# A Nanobody on a Nucleotidyltransferase Domain: Residue by Residue

The surface in question is a mostly greasy patch on a small bacterial protein, assembled from strand, helix and chain-terminus residues and bordered by a charged loop. The target is a nucleotidyltransferase domain-containing protein from an uncultured *Adlercreutzia* species. The binder is a nanobody, a single antibody domain that reaches its target through three loops, CDR1, CDR2 and CDR3. Both chains are numbered sequentially from their first residue, so antibody numbering schemes do not apply.

Target sequence: MIDAITDAVPTDSIYIFGSYARREERPSSDVDIMVVTENDDERPIRYATTASTSISRLMYDAGLDYDLLARFRDDYQDRKTRRTTVDYAIANEGVKIYG

Starting nanobody: QVQLQESGGGLVQAGGSLRLSCAASGNISGILTTGWYRQAPGKERELVASISILGRTNYADSVKGRFTISRDNAKNTVYLQMNSLKPEDTAVYYCAAATYPLRPDRAPNPALYKYWGQGTQVTVSS

The predicted pose of the binder on its target:
Amino acid sequence: MIDAITDAVPTDSIYIFGSYARREERPSSDVDIMVVTENDDERPIRYATTASTSISRLMYDAGLDYDLLARFRDDYQDRKTRRTTVDYAIANEGVKIYG
Amino acid sequence: QVQLQESGGGLVQAGGSLRLSCAASGNISGILTTGWYRQAPGKERELVASISILGRTNYADSVKGRFTISRDNAKNTVYLQMNSLKPEDTAVYYCAAATYPLRPDRAPNPALYKYWGQGTQVTVSS
Repeated sequence: MIDAITDAVPTDSIYIFGSYARREERPSSDVDIMVVTENDDERPIRYATTASTSISRLMYDAGLDYDLLARFRDDYQDRKTRRTTVDYAIANEGVKIYG
Repeated sequence: QVQLQESGGGLVQAGGSLRLSCAASGNISGILTTGWYRQAPGKERELVASISILGRTNYADSVKGRFTISRDNAKNTVYLQMNSLKPEDTAVYYCAAATYPLRPDRAPNPALYKYWGQGTQVTVSS
């Protein structure tokens, strides 16, 4: 999982968040993934799509449903201080698995 | 590449305890799940316990309450504390590592473990 993402997009850090990070996951739960990318002129949705595609076979073979978000490093650092954002939730309960 | 090195196996009397260690080296940043498997002669390899980087643990029913899996991130080592050992626990114990999180509802498919150790013998005499 991590190697596929880091090979596909300019990765600063990776977090798992949501029910898997809280150890409350159920069989129907998605693995919620945040990929913090290096800043550039690309759109974050393109990086989210590229990173998501890079792991799709591995996650399918493992029988894991997942949801993947991407954020530029500077945007993540700003948004994680705002209590109404997913980035705030990730900063408080997420598990950093890379970076 | 990742190398897994098991240690701590041996001969012990029934009711005794052993602690197995699985030390990981190489490019370990891709490991999300570590498991202990065992294989007795003439039997299929079976899951004993697994632990994810997120702290989720899973145990075979046959070892629940007797075995404890744990991880020391500073040493890149996963432990299996085996208490109240029975002759039925006699097997070769293998450490294995996967590049994905654990499912909560089943043992991971052993074919999806990318890295395996060489095994350590555990023998429980009556």

Every structure here, and every verdict on binding, was computed; nothing was measured at the bench.

In the starting model, CDR1 and CDR2 covered the strand side of the patch. The binder's Leu32 rested on target Met1, Ile2 and Ile97, and its Leu54 on Ile16, Tyr20 and Val95. Nearby, the backbone of binder Gly55 hydrogen-bonded to target Arg23, and binder Arg56 formed a salt bridge with target Glu25.

CDR3 did the rest. Thr99 paired backbone to backbone with target Met1, Tyr100 lay on Ala62 and Leu64, and Leu112 covered Asp61 and Ala62. The side chain of Arg103 hydrogen-bonded to the backbone of Gly63 and also packed there and on Leu64. Pro104 and Asp105 leaned on the loop around target Pro27. This design was the first current lead.

## 1. G55S/L112Y

The entry for G55S/L112Y listed its predicted effect on binding as strongly unfavorable, so the starting design remained the current lead. Gly55 in CDR2 had offered its backbone to target Arg23, while Leu112 in CDR3 had covered Asp61 and Ala62. The variant gave no reliable model, so its new contacts are unknown. Tyrosine is bulkier than leucine and may have fitted poorly, but the two substitutions cannot be separated.

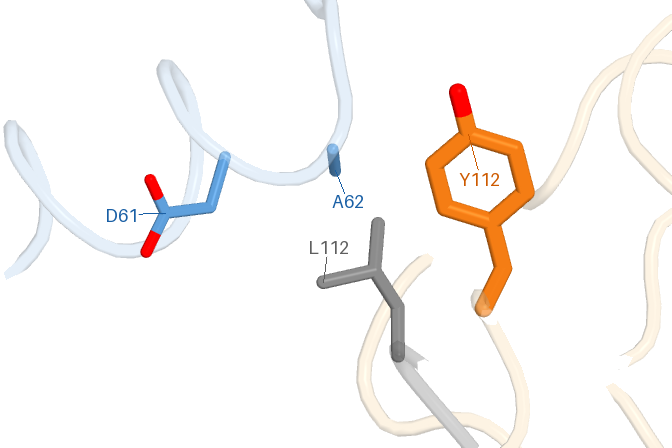
Close-up of L112Y, with the old side chain in gray, the new one in orange and target residues Asp61 and Ala62 in blue. Dashes in these pictures mark polar contacts in a single prediction; the text counts only contacts that most of the models share.

## 2. S29G

If S29G were made, the nanobody was predicted to bind the target about equally well. The current lead was kept. Ser29 in CDR1 sat at the margin, only grazing target Ile2 and Ile97, and Gly29 did the same. A side chain that contributes so little contact probably has little to lose.

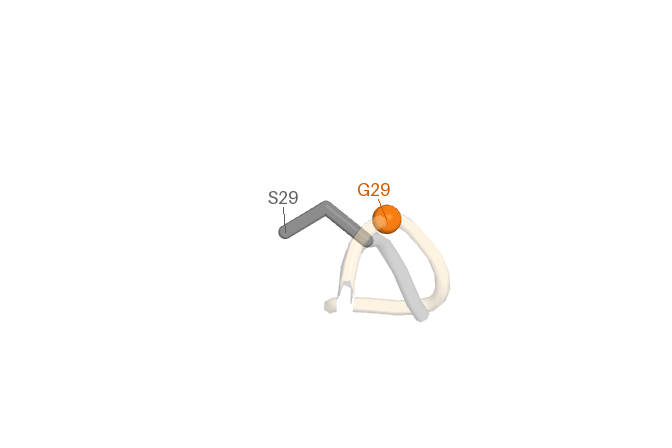
Close-up of S29G, where no target residue is close enough to be drawn.

## 3. A111E/L112Y

The A111E/L112Y variant was predicted to bind the target much worse, and the current lead was unchanged. Ala111 in CDR3 had no steady contact with the target; its neighbor Leu112 covered Asp61 and Ala62. The model of the variant was too uncertain to read. Glutamate brings a negative charge close to where target Asp61 lies, which may have hurt, although L112Y came with it here too.

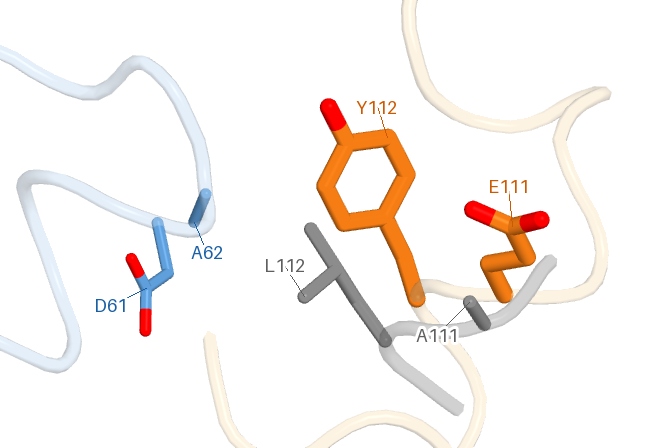
Close-up of A111E and L112Y, with target residues Asp61 and Ala62.

## 4. S29N/P101A

Flagging S29N/P101A: predicted to be far looser than the current lead, which stayed in place. Ser29 was the marginal CDR1 residue already described. Pro101, in CDR3, lightly touched target Met1, Ile16, Tyr20, Val31 and Leu64. No trustworthy pose showed what replaced those touches. Alanine is smaller than proline and would be expected to fill less of that greasy surface, but this pair does not isolate its effect.

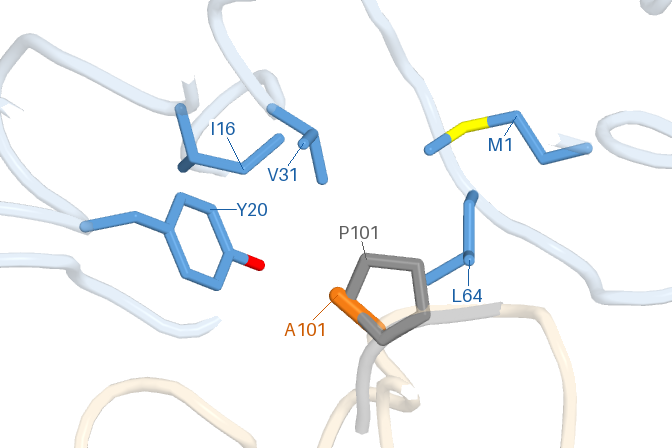
Close-up of P101A, with target residues Met1, Ile16, Tyr20, Val31 and Leu64.

## 5. D105E/P110V

Consider D105E/P110V. Relative to the current lead, the predicted affinity of this nanobody for the target was greatly lowered, and the lead was retained. Asp105 in CDR3 had packed against target Pro27; Pro110, in the same loop, had no steady target contact. Glutamate keeps the negative charge of aspartate but is longer. With no dependable model and two substitutions at once, the contacts do not explain the loss.

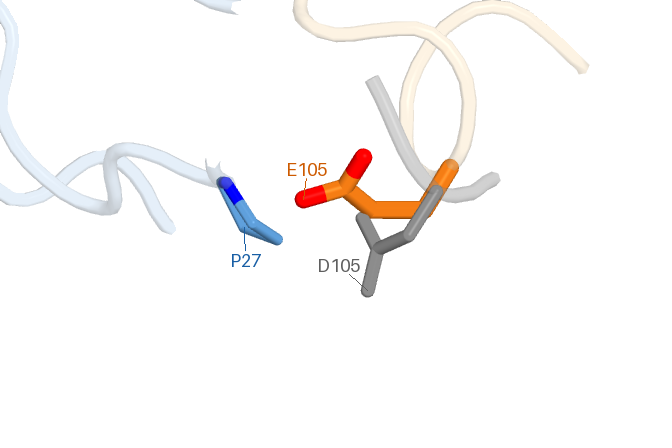
Close-up of D105E, with target residue Pro27.

## 6. D105T

The entry for D105T listed its predicted effect on binding as strongly unfavorable, and the starting design was still the current lead. This time position 105 changed alone. Threonine is close to aspartate in size but uncharged, and it replaced the residue that had packed on target Pro27. The prediction gave no usable pose, so the contacts cannot say why the change was so costly.

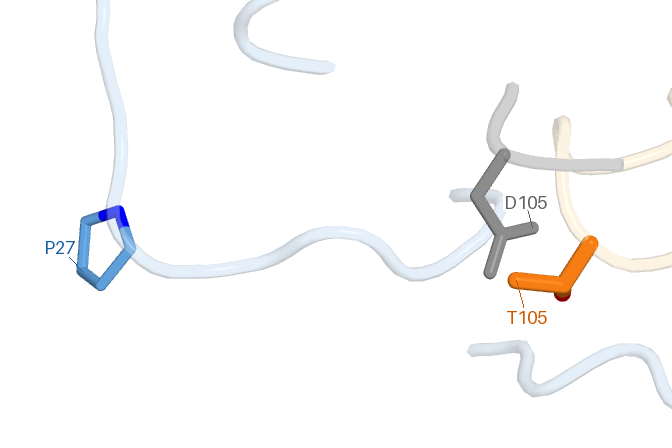
Close-up of D105T, with target residue Pro27.

## 7. S29G/G55N

If S29G/G55N were made, the nanobody was predicted to bind the target worse, and the lead did not change. S29G alone had been predicted neutral, which turns attention to G55N, though an effect of the combination remains possible. Gly55 in CDR2 had used its backbone to hydrogen-bond with target Arg23. Asparagine adds a side chain where there was none, perhaps crowding that spot, but the pose was too unsure to confirm it.

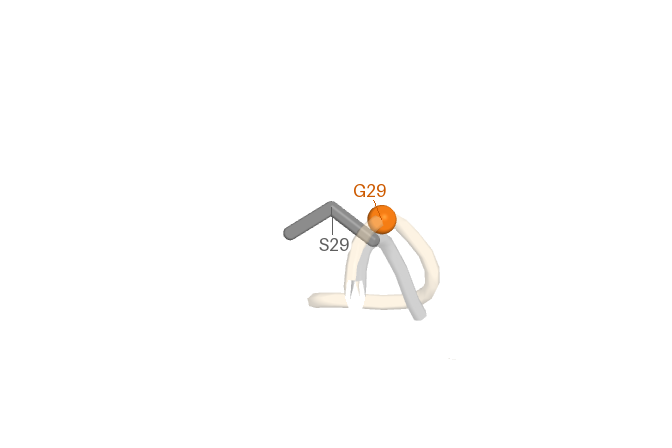
Close-up of S29G, where no target residue is close enough to be drawn.

## 8. T99D/Y100L

The T99D/Y100L variant was predicted to bind the target much better and became the current lead. At CDR3 position 99, the backbone pairing with target Met1 survived. The new aspartate side chain added hydrogen bonds to the backbones of Met1, Ile2 and Asp3 and packed on Met1 and Ile2, despite lying near the like charge of Asp3. At position 100, tyrosine had packed on Ala62 and Leu64; leucine packed on Leu58 and Ala62.

Elsewhere, binder Pro101 now packed on Val31 and binder Lys114 formed a salt bridge with Asp3, while Leu32 lost its packing on Met1 and Arg103 lost its packing on Gly63. The added polar contacts of Asp99 are a plausible reason for the gain, but the two substitutions were never scored apart.

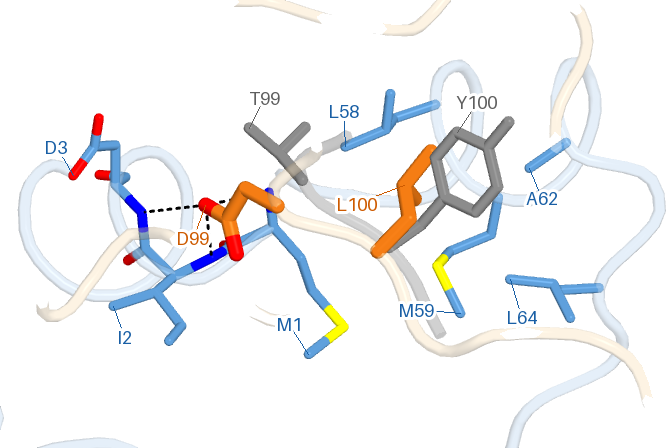
Close-up of T99D and Y100L, with target residues Met1, Ile2, Asp3, Leu58, Met59, Ala62 and Leu64.

## 9. P101G/Y115Q

Flagging P101G/Y115Q: predicted to be far looser than the current lead, which remained the T99D/Y100L design. In that lead, CDR3 residue Pro101 packed on target Met1, Tyr20, Val31 and Leu64, and Tyr115 just reached Asp3. Neither Gly101 nor Gln115 held a steady contact.

Leu32 also lost its packing on Ile97, and Asp99 its packing on Met1. The backbone hydrogen bond to Arg23 passed from Gly55 to Leu54, and the Arg56 side chain bonded to the backbone of Tyr20 while sitting close to the like-charged Arg23. Glycine has no side chain to fill the greasy surface, a likely part of the loss, with Y115Q a possible contributor.

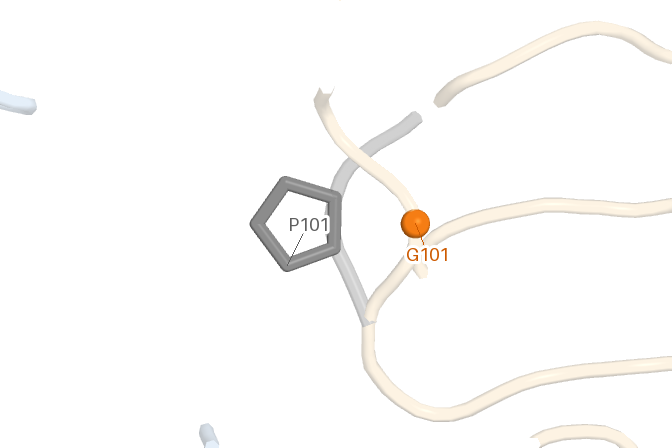
Close-up of P101G, with the old binder laid onto the new pose and no target residue close enough to be drawn.

## 10. P108V

Consider P108V. Relative to the current lead, the predicted affinity of this nanobody for the target was raised, and the variant took over as lead. Position 108 in CDR3 had no steady target contact as proline or as valine.

The differences lay elsewhere: the side chain of binder Asn27 hydrogen-bonded to target Asp3, Leu32 regained packing on Met1, and Arg56 packed on Arg23. Against that, Gly55 lost its backbone hydrogen bond to Arg23, and Asp99 lost its packing on Met1 and its side-chain hydrogen bond to the backbone of Ile2. Any benefit was therefore probably indirect, and the contacts do not establish its cause.

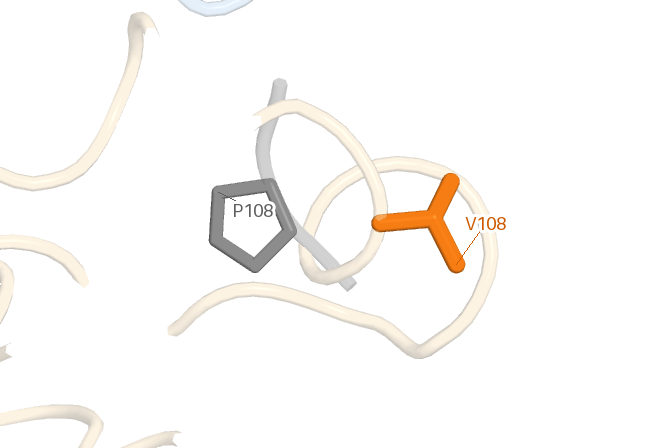
Close-up of P108V, with the old binder laid onto the new pose and no target residue close enough to be drawn.

## 11. L100I

The entry for L100I listed its predicted effect on binding as unfavorable, so the P108V design stayed the current lead. There, CDR3 residue Leu100 packed on target Leu58 and Leu64. Isoleucine, equally greasy but branched differently, packed on Leu58 and Ala62 instead.

Pro101 lost its packing on Val31, while the Arg56 side chain gained a hydrogen bond to the backbone of Arg23. The shape of the side chain, rather than its greasiness, probably made the difference.

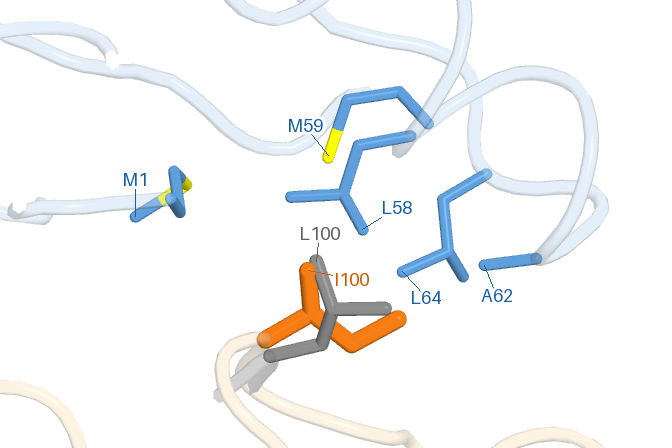
Close-up of L100I, with target residues Met1, Leu58, Met59, Ala62 and Leu64.

## 12. D99G/L100R

If D99G/L100R were made, the nanobody was predicted to bind the target much worse, and the lead was kept. Asp99 paired with target Met1 through its backbone, and Leu100 packed on Leu58 and Leu64. No reliable pose was available for the variant. Arginine would bring a positive charge to a greasy contact, a likely handicap, but glycine also removed the Asp99 side chain, so the blame cannot be divided.

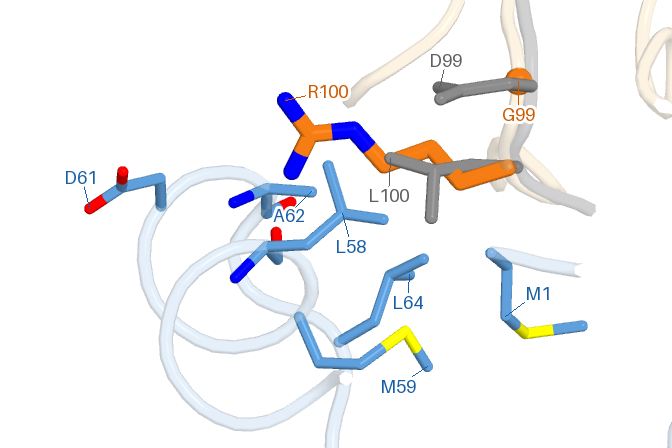
Close-up of L100R and D99G laid onto the earlier design's pose, with target residues Met1, Leu58, Met59, Asp61, Ala62 and Leu64.

## 13. L102I

The L102I variant was predicted to bind the target much worse, leaving the current lead as it was. Leu102 in CDR3 made only a glancing contact with target Leu64, and Ile102 made no steady one.

The neighbors changed more: Arg56 no longer packed on Glu25, Leu100 on Leu64, or Pro101 on Val31. Leucine and isoleucine are equally greasy and similar in size, so a disturbance of the loop is a reasonable guess, though the contacts do not fully account for so large a drop.

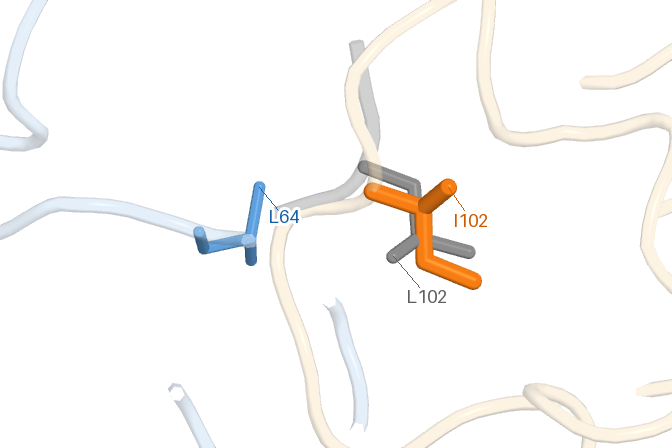
Close-up of L102I, with target residue Leu64.

## 14. I53Y

Flagging I53Y: predicted to be far looser than the current lead, which was retained. Ile53 in CDR2 packed on target Ile97. Tyr53 packed on Val95 instead, and its side chain hydrogen-bonded to the backbone of Tyr20.

Ser29 gained packing on Ile97 and a side-chain hydrogen bond to its backbone, and Leu54 gained packing on Arg23. In exchange, Asn27 lost its hydrogen bond to Asp3, Leu32 its packing on Met1, and Leu54 its packing on Ile16. The larger tyrosine probably displaced these neighbors, and its own new bond did not compensate.

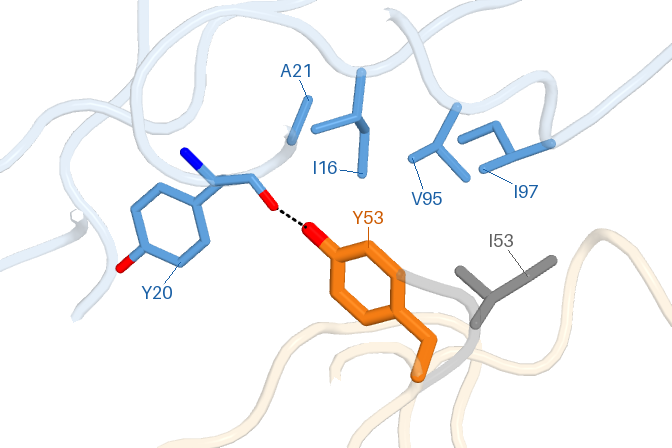
Close-up of I53Y, with target residues Ile16, Tyr20, Ala21, Val95 and Ile97.

## 15. R106W

Consider R106W. Relative to the current lead, the predicted affinity of this nanobody for the target was greatly lowered, so the lead did not move. The side chain of Arg106, in CDR3, hydrogen-bonded to the backbone of target Ala62. Trp106 packed on Ala62 and Gly63 without that bond.

Arg103 exchanged its hydrogen bond to Tyr20 for one to the backbone of Pro27 and gained packing on Leu64, while Leu100 lost Leu64 and Pro101 lost Val31. Broad aromatic packing was apparently a poor substitute for arginine's polar contact.

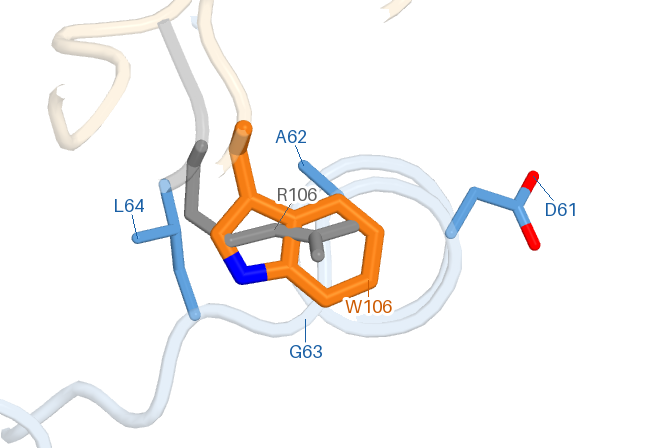
Close-up of R106W, with target residues Asp61, Ala62, Gly63 and Leu64.

## 16. L54V

The entry for L54V listed its predicted effect on binding as null, and the current lead was kept. Leu54 in CDR2 packed on target Ile16, Tyr20 and Val95. Val54 kept all three, added Ala21, and formed a backbone hydrogen bond to Arg23.

The side chain of Arg56 also hydrogen-bonded to the backbone of Arg23, and Arg103 packed on Tyr20. Valine is smaller but still greasy, which probably let it hold the same patch.

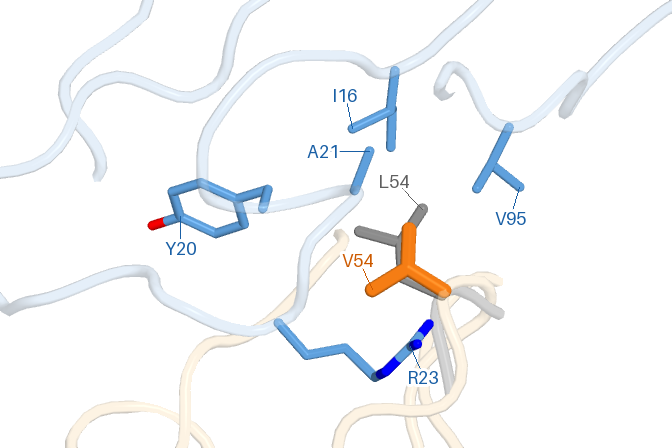
Close-up of L54V, with target residues Ile16, Tyr20, Ala21, Arg23 and Val95.

## 17. R103T

If R103T were made, the nanobody was predicted to bind the target worse, and the lead stood. In CDR3, the Arg103 side chain hydrogen-bonded to target Tyr20 and to the backbone of Gly63, and packed on Glu25 and Pro27. Thr103 only packed on Tyr20 and Glu25.

Arg56 gained a side-chain hydrogen bond to the backbone of Arg23 but lost its packing there; Asp105 packed on Pro27, and the Arg106 side chain bonded to the backbone of Pro27. Threonine is shorter and was probably unable to span the same contacts.

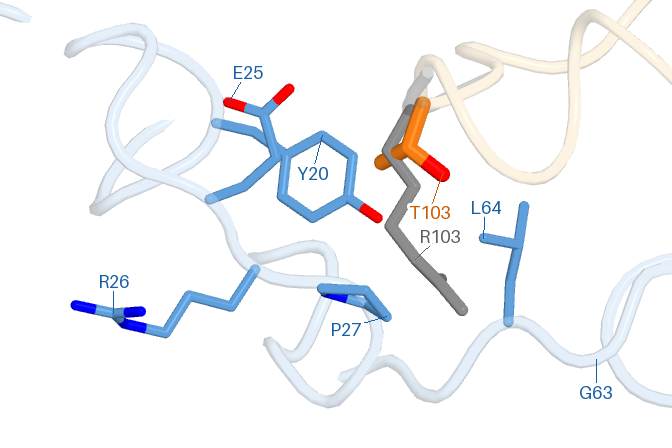
Close-up of R103T, with target residues Tyr20, Glu25, Arg26, Pro27, Gly63 and Leu64.

## 18. L54I

The L54I variant was predicted to bind the target worse, and the P108V design was still the current lead. Ile54 packed on target Ile16, Tyr20, Ala21 and Val95 and made a backbone hydrogen bond to Arg23, just as Val54 had.

Arg56 gained a side-chain hydrogen bond to the backbone of Arg23 but lost its packing there, and the Arg103 side chain bonded to the backbone of Pro27. The direct contacts do not explain why isoleucine fared worse than valine.

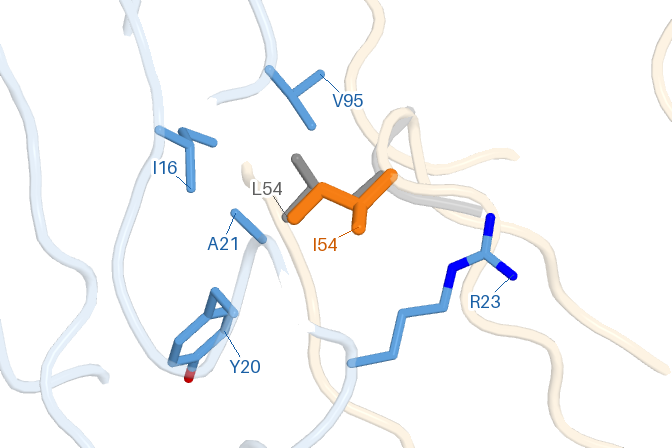
Close-up of L54I, with target residues Ile16, Tyr20, Ala21, Arg23 and Val95.

## 19. G30E/R106Y

Flagging G30E/R106Y: predicted to be far looser than the current lead, which was not replaced. Gly30 in CDR1 only brushed target Ile2; Glu30 packed on Asp3, with two negative charges close together. At position 106, tyrosine gave up arginine's side-chain hydrogen bond to the backbone of Ala62 and packed on Ala62 and Gly63.

Gly55 regained its backbone bond to Arg23, but Arg56 sat near that like charge. Arg103 exchanged its bond to Tyr20 for one to the backbone of Pro27, Leu100 lost Leu64, and Pro101 lost Val31. Charge repulsion at Asp3 may have contributed, but the pair does not isolate it.

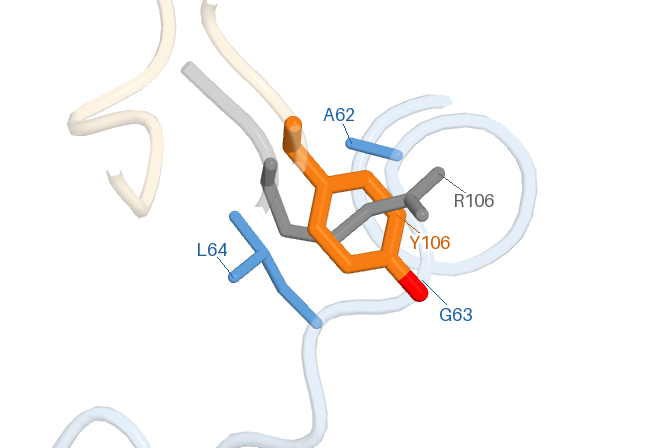
Close-up of R106Y, with target residues Ala62, Gly63 and Leu64.

## The overall best design

The best design overall was the P108V variant, which carried T99D, Y100L and P108V relative to the start. It was predicted to bind much better than the starting nanobody, and its modelled interface was confident.

Final nanobody: QVQLQESGGGLVQAGGSLRLSCAASGNISGILTTGWYRQAPGKERELVASISILGRTNYADSVKGRFTISRDNAKNTVYLQMNSLKPEDTAVYYCAAADLPLRPDRAVNPALYKYWGQGTQVTVSS

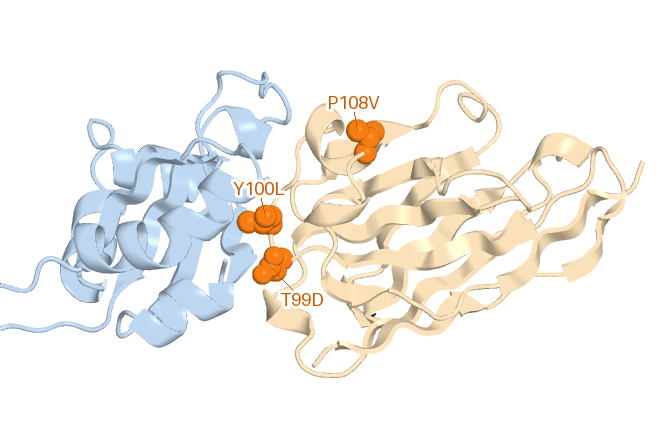
The whole final complex, with the target in pale blue, the binder in pale orange and the side chains that differ from the start as orange spheres.

## What this target wants from a binder

The predictions favor greasy side chains of the right shape over the target's hydrophobic patch. Leu32 and Ile53 serve the Met1, Ile2 and Ile97 side, and tyrosine at 53 was disfavored. At 54, leucine and valine were predicted equivalent over Ile16, Tyr20 and Val95, while isoleucine was worse. At 100, leucine was preferred to isoleucine over Leu58 and Leu64. Leucine at 102 also looks worth keeping, despite its slight contact.

Proline at 101 appears valuable near Met1, Ile16 and Val31: alanine and glycine both went with large predicted losses, though each had a companion substitution. Leucine at 112 carries a similar caution, since tyrosine failed there twice, never alone.

Polar groups suit the edges. The predictions favor arginine at 103, reaching Tyr20, Glu25, Pro27 and the backbone of Gly63, and arginine at 106, bonding to the backbone of Ala62. Aromatic replacements at 106 fared poorly, one alone and one in a pair. Arg56 pairs sensibly with Glu25 but was never varied. Aspartate at 99 arrived with the largest gain, but shared it with leucine at 100.

Some positions matter without an obvious contact. Valine at 108 was favored although it does not touch the target. Aspartate at 105 is best left alone: threonine was costly by itself, and glutamate was costly in a pair. Glycine at 55 is a cautious choice, as both replacements were tested only in pairs. Position 29 tolerated glycine in the starting design.

The predictions advise against adding negative charge near Asp3 without compensating bonds, against placing a charge over Leu58 and Leu64, and against assuming that a new contact repays those it displaces.